The surface covered here is mostly a face of β-sheet on the bacterial small ribosomal subunit protein bS6, where aromatic and aliphatic side chains lie among charged ones. The binder is a nanobody, and both chains are numbered sequentially, without an antibody numbering scheme. All structures and binding effects are computed, and none is measured.

The target's sequence is: MKMRKYEMMVIFRPELSDEELDAQENLLKESVESKGGKWIETVKWGKRKFAYPIMKLTEGYYYIYYFYLPGSEVLNLKNEIKLNDKILRFMIVRKEEKRSVQ

The starting nanobody is: QVQLQESGGGLVQAGDSLRLSCTTSGSTLSINFMGWFRQAPGEEREFGASISDDGDTNYADSVKGRFTISRDNAKNTVYLQMNSLKAEDTAVYYCAALDVELGPGLRATRYWGQGTQVTVSS

Each step mutates the working design, the best so far, and is compared with it. Mutations are always in the binder and carry forward only where stated.

Hypothetically, would F33L with G35S make this binder worse or better? Far worse, by prediction. In CDR1, Phe33 lies against the target's Trp45, Gly46, Arg48 and Tyr62, while Gly35 only grazes Trp45. The variant cannot be placed with confidence, and either losing the ring or filling the space at glycine could be responsible.

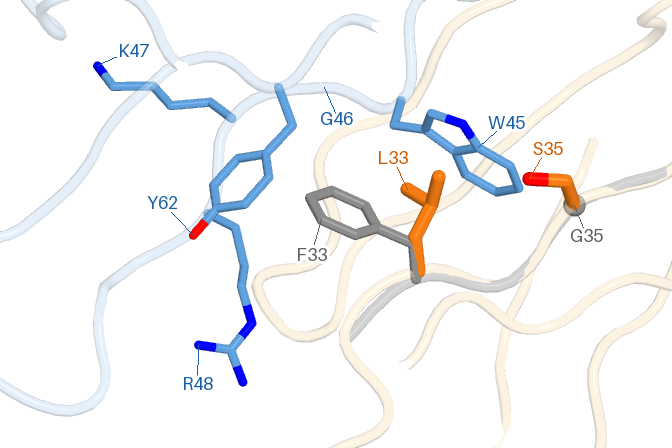
F33L and G35S near target Trp45, Arg48 and Tyr62, with old side chains gray, new ones orange and target residues blue. Dashes in these pictures mark polar contacts in a single prediction; the text counts only contacts that most of the models share.

Is the G35N variant a stronger binder? No, it is predicted to be weaker, and again no reliable pose emerges. Glycine has no side chain, so the result suggests there is little room for one beside the target's Trp45.

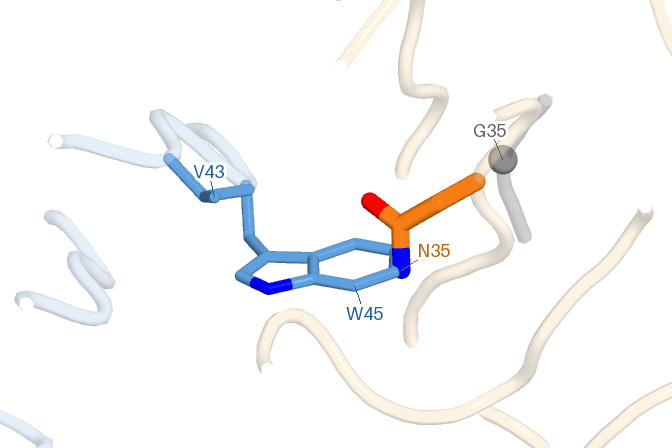
G35N beside target Val43 and Trp45.

Does T109K with R110I favour or disfavour binding? It favours binding in the model. In CDR3, position 109 makes no lasting contact either way. Arg110 forms a salt bridge with the target's Glu7, whereas Ile110 settles against the target's Val43, Trp45 and Ile64. Nonpolar packing plausibly outweighs the lost charge pair, though neither mutation is tested alone. Both enter the working design.

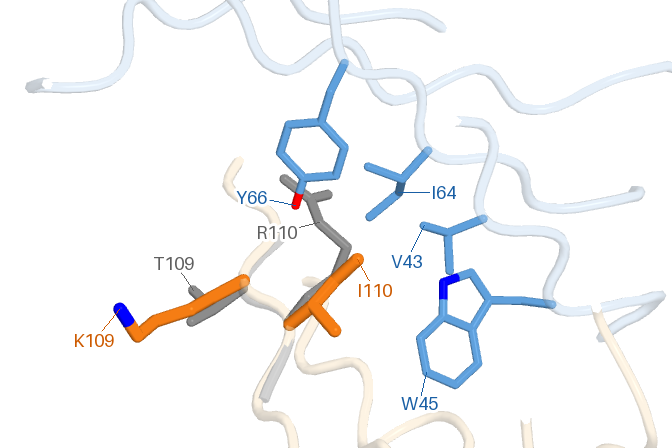
R110I and T109K with target Val43, Trp45, Ile64 and Tyr66.

Would N32S help or hurt the interaction? It is predicted to help greatly. Asn32 in CDR1 simply rests against the target's Arg48, while serine keeps that contact and adds a hydrogen bond. The binder's Asp54 also gains a salt bridge to the target's Lys49. The short hydroxyl side chain seems better placed to meet the arginine, and N32S is kept.

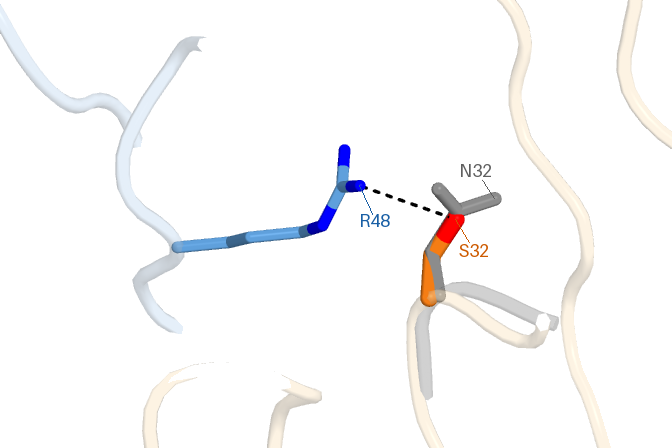
N32S beside target Arg48.

Would F33Y with L98P make the binder worse or better? The prediction is far worse, with no dependable pose. Leu98 in CDR3 normally sits against the target's Trp45 and Ile64. Proline may distort that loop, or tyrosine's hydroxyl may crowd the pocket at position 33.

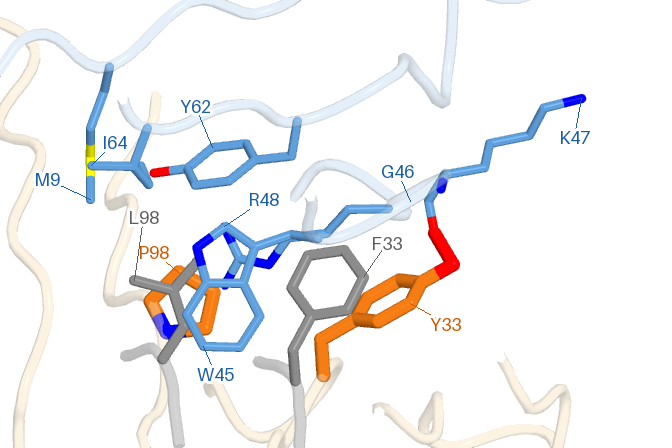
F33Y and L98P with target Trp45, Arg48, Tyr62 and Ile64.

Is a variant with F33Y, D53I and L98V stronger? No, it is modelled as much weaker. Isoleucine removes the salt bridge from Asp53 in CDR2 to the target's Arg48. The binder shifts: Tyr33 reaches the backbone of the target's Lys49 but leaves its Tyr62, Val98 trades target Ile64 for Met9, and the binder's Ser32 lets go of Arg48. No single mutation can be blamed.

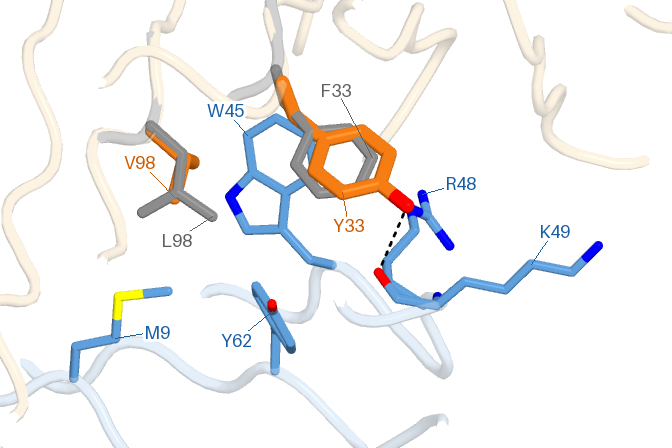
F33Y and L98V with target Met9, Trp45, Arg48 and Lys49.

Does S32N with L102M favour or disfavour binding? It strongly disfavours predicted binding. In CDR3, Leu102 touches the target's Phe50, and methionine also reaches its Ile11 and Ile54. Asn32, however, gives up the hydrogen bond to the target's Arg48. Given the earlier gain from serine, that reversal is the likelier cause.

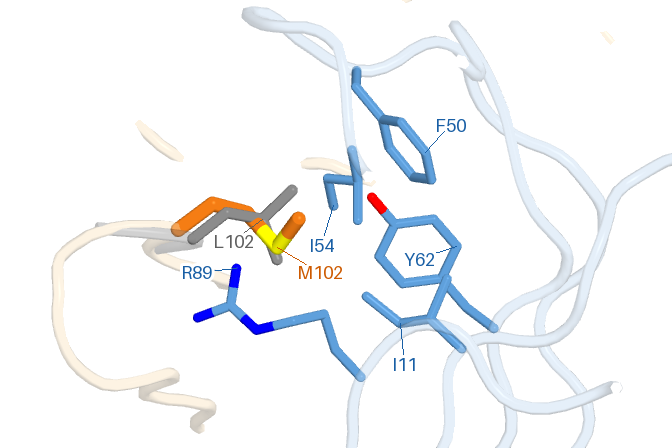
L102M with target Ile11, Phe50 and Ile54.

Would L29S, D54G and D56G together help or hurt? They are expected to help. Position 29 in CDR1 has no steady contact before or after. In CDR2, Gly54 gives up the salt bridge and hydrogen bond to the target's Lys49, while Gly56 removes a negative charge near the target's Glu59. The binder's Asn58 gains a hydrogen bond to the backbone of target Lys47. Less repulsion or a more pliable loop could explain the gain, though the credit is shared. All three join the working design.

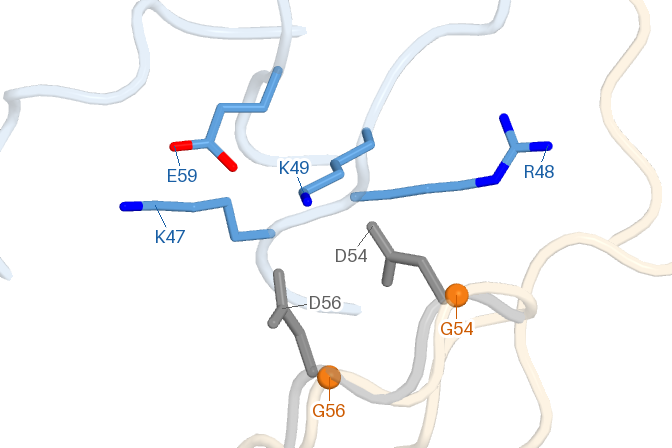
D54G and D56G near target Lys47, Lys49 and Glu59.

Hypothetically, would L98Y make the binder worse or better? Far worse, as computed. Tyrosine keeps leucine's contacts with the target's Trp45 and Ile64 and adds Tyr62. Yet the binder's Asn58 loses its hydrogen bond and its Val100 leaves the target's Met9, suggesting that the larger ring pushes other contacts apart.

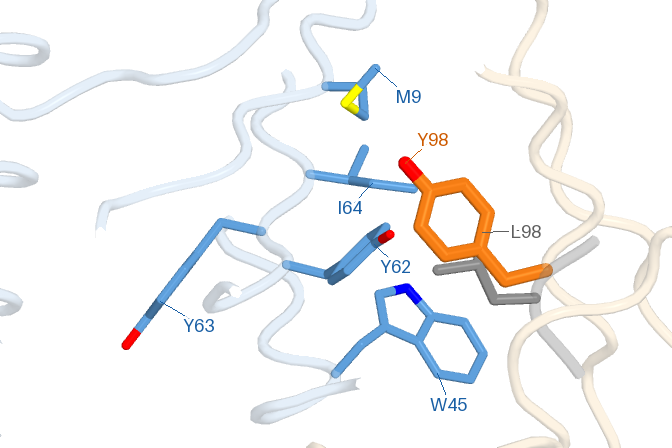
L98Y with target Trp45, Tyr62 and Ile64.

Is the F33A variant a stronger binder? No, it is predicted to be far weaker and has no trustworthy pose. Phe33 spans the target's Trp45 through Arg48, along with Tyr62, which a methyl group cannot do. Because this mutation stands alone, it points to the phenylalanine as an anchor.

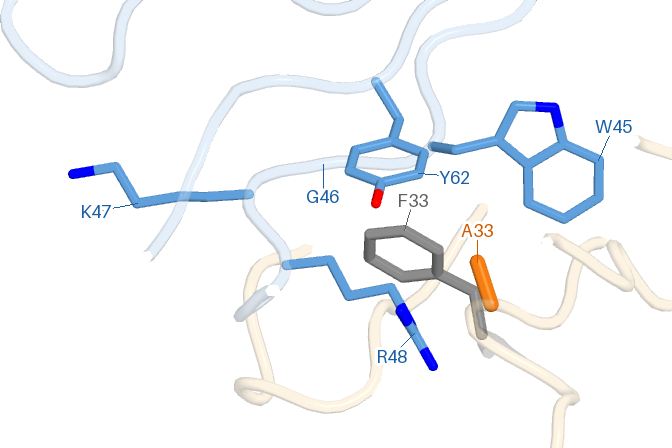
F33A with target Trp45, Gly46, Lys47, Arg48 and Tyr62.

Does S50V with I110Y favour or disfavour binding? It heavily disfavours binding in the model. In CDR2, valine replaces Ser50's hydrogen bond to the backbone of target Trp45 with simple packing. Tyr110 hydrogen-bonds to the target's Glu7 and still touches Ile64, but leaves Val43, Trp45 and Tyr66. The pose moves, and either mutation may be at fault.

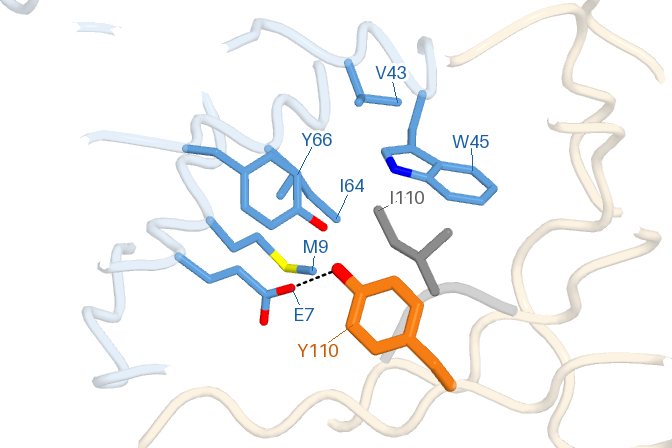
I110Y with target Glu7, Val43, Trp45, Ile64 and Tyr66.

Would S32L with V100W help or hurt? They are predicted to hurt. Leu32 touches the target's Arg48 but cannot offer serine's hydrogen bond. In CDR3, Val100 lies against the target's Met9 and Tyr62, while tryptophan exchanges Tyr62 for Met91. The missing hydroxyl and the added bulk are both plausible costs.

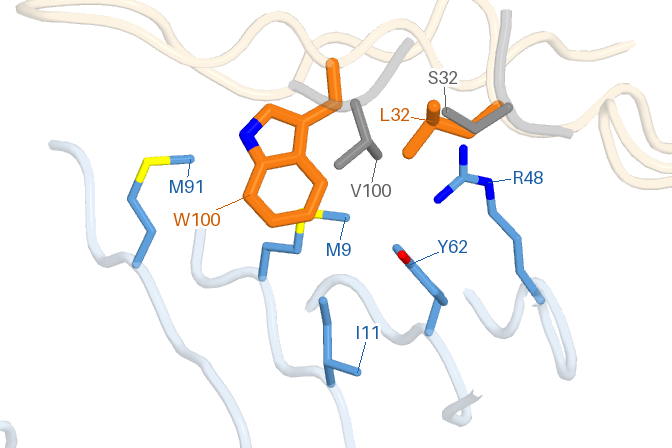
V100W and S32L with target Met9, Arg48, Tyr62 and Met91.

Would L98A make the binder worse or better? Worse, by prediction. Alanine no longer reaches the target's Trp45 and Ile64, and the binder's Ser32 comes away from the target's Arg48. Leucine's packing seems to steady other parts of the interface.

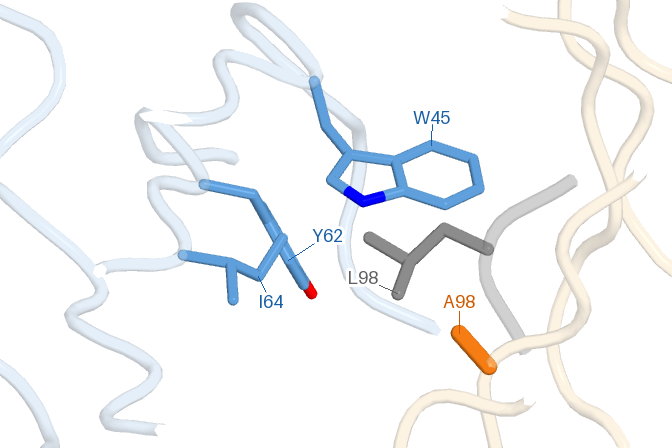
L98A near target Trp45, Tyr62 and Ile64.

Is the D53E variant stronger? No, its computed binding is much weaker. Glutamate keeps the salt bridge to the target's Arg48, but the binder's Ser52 loses contact with that arginine and its Asn58 loses the hydrogen bond to target Lys47. The extra methylene may displace CDR2, so charge alone appears insufficient.

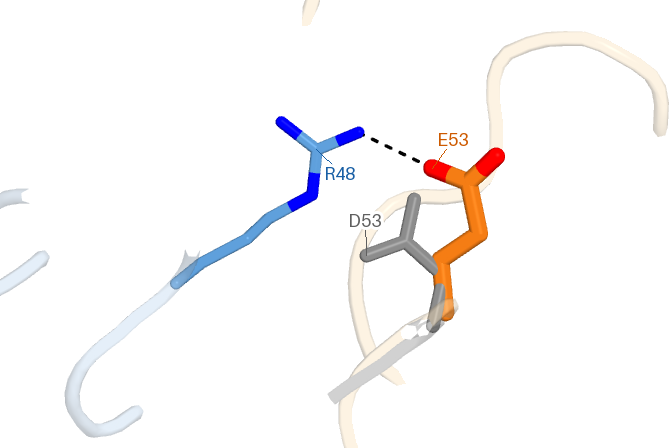
D53E beside target Arg48.

Does L98G favour or disfavour binding? It sharply disfavours predicted binding. Glycine abandons the target's Trp45 and Ile64, and although the binder's Val100 now touches Trp45, its Ser32 and Ser52 lose interactions with the target's Arg48. An empty space and a looser loop could both contribute.

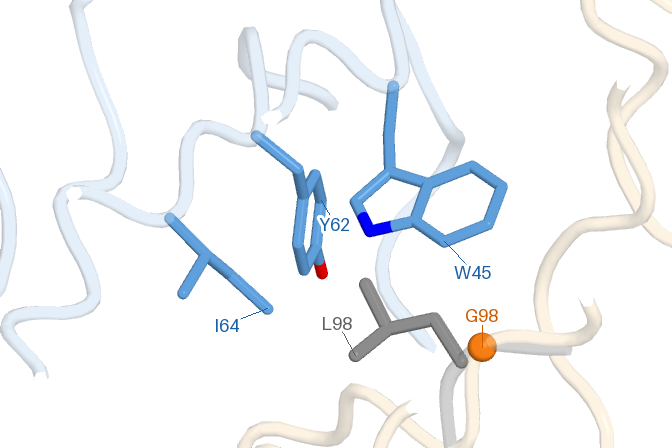
L98G near target Trp45, Tyr62 and Ile64.

Would L98F with R107F help or hurt? The model says they hurt badly. Position 107 in CDR3 only brushes the target's Met91 with either side chain. Phe98 adds the target's Met9 and Tyr62 to leucine's contacts, but the pose shifts and the binder's Ser32 leaves target Arg48. This resembles the apparent crowding by tyrosine, though R107F may play a part.

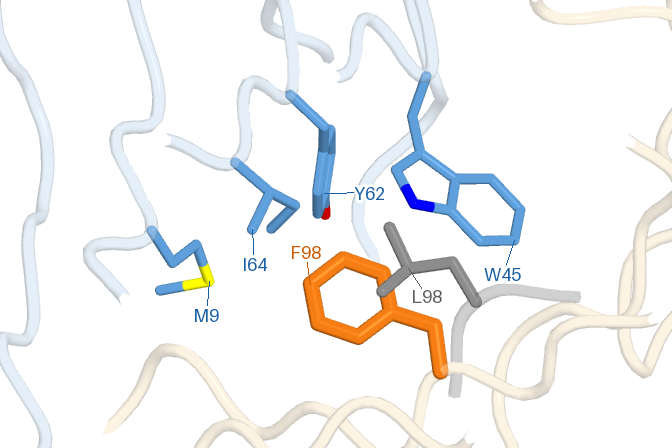
L98F with target Met9, Trp45, Tyr62 and Ile64.

Hypothetically, would F33Q, D53Y and I110T make the binder worse or better? Far worse, in the prediction. Gln33 hydrogen-bonds to the target's Arg48 but loses the ring's broad packing, Tyr53 forfeits the salt bridge, and Thr110 retains only the target's Ile64. The binder repositions, and the separate effects cannot be untangled.

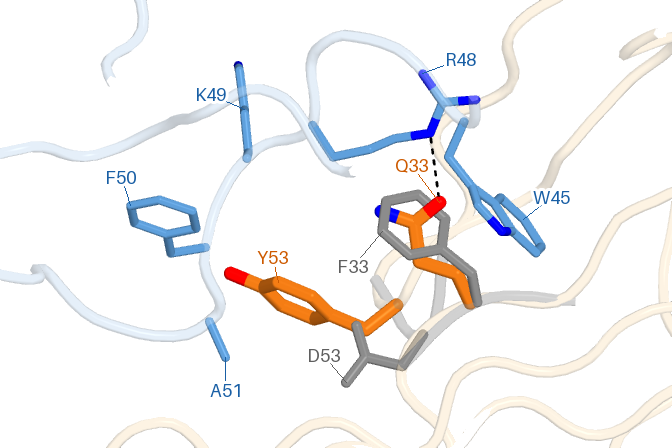
F33Q and D53Y with target Trp45, Arg48 and Lys49.

Is a variant with F33Y, M34K and L102F stronger? No, it is expected to be far weaker, and its placement is uncertain. The binder's Met34 and Leu102 touch the target only lightly. Position 34 usually points into a nanobody's core, where lysine could be disruptive, but the changes at 33 and 102 are also suspects.

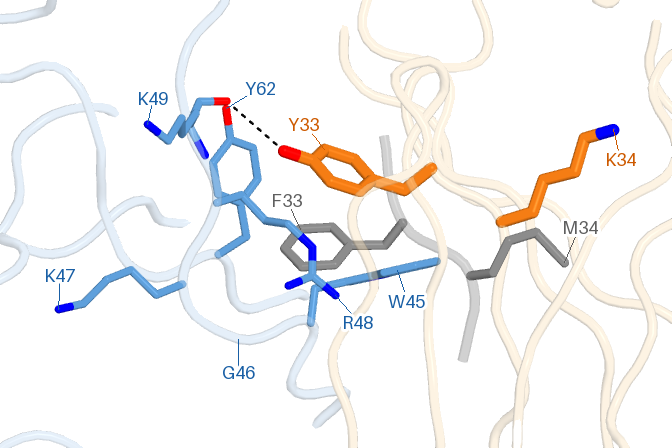
F33Y and M34K with target Trp45, Arg48 and Tyr62.

Does combining F33I, G35E and D53N favour or disfavour binding? It greatly disfavours modelled binding. In a shifted pose, Ile33 leaves phenylalanine's site for the target's Phe50, and Asn53 loses the salt bridge to the target's Arg48. Glu35 pairs with that arginine instead and hydrogen-bonds to target Trp45, but these new bonds apparently do not make up for the lost arrangement.

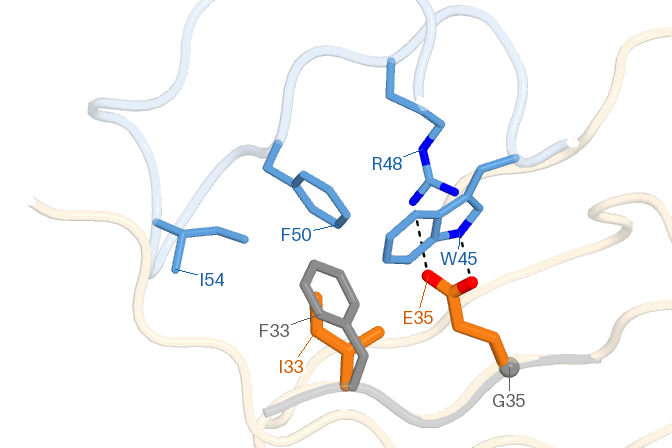
F33I and G35E with target Trp45, Arg48 and Phe50.

The best design overall carries L29S, N32S, D54G, D56G, T109K and R110I. It is predicted to bind far better than the starting nanobody, with a confidently modelled interface.

Its sequence is: QVQLQESGGGLVQAGDSLRLSCTTSGSTSSISFMGWFRQAPGEEREFGASISDGGGTNYADSVKGRFTISRDNAKNTVYLQMNSLKAEDTAVYYCAALDVELGPGLRAKIYWGQGTQVTVSS

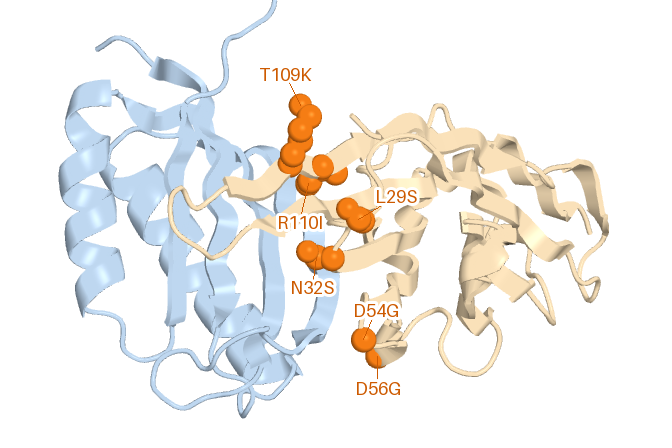
The final complex, with the target pale blue, the binder pale orange and side chains that differ from the start as orange spheres.

Against this target, the predictions favor a closely fitted nonpolar surface around its Trp45 and Ile64. On the binder, that means phenylalanine at 33, glycine leaving room at 35, and leucine at 98, where both smaller and aromatic replacements fare worse. Isoleucine at 110 and valine at 100 extend this packing, though their evidence comes from combined mutations.

At the target's Arg48, the predictions favor short polar partners: serine at binder position 32 and aspartate at 53. The binder's Ser50 and Asn58 add hydrogen bonds to the target's backbone, while its acids at 54 and 56 appear dispensable. The changes to avoid are removing the ring at 33, filling the space at 35, resizing 98, lengthening 53, and adding contacts that displace the binder from the target's Trp45 and Arg48.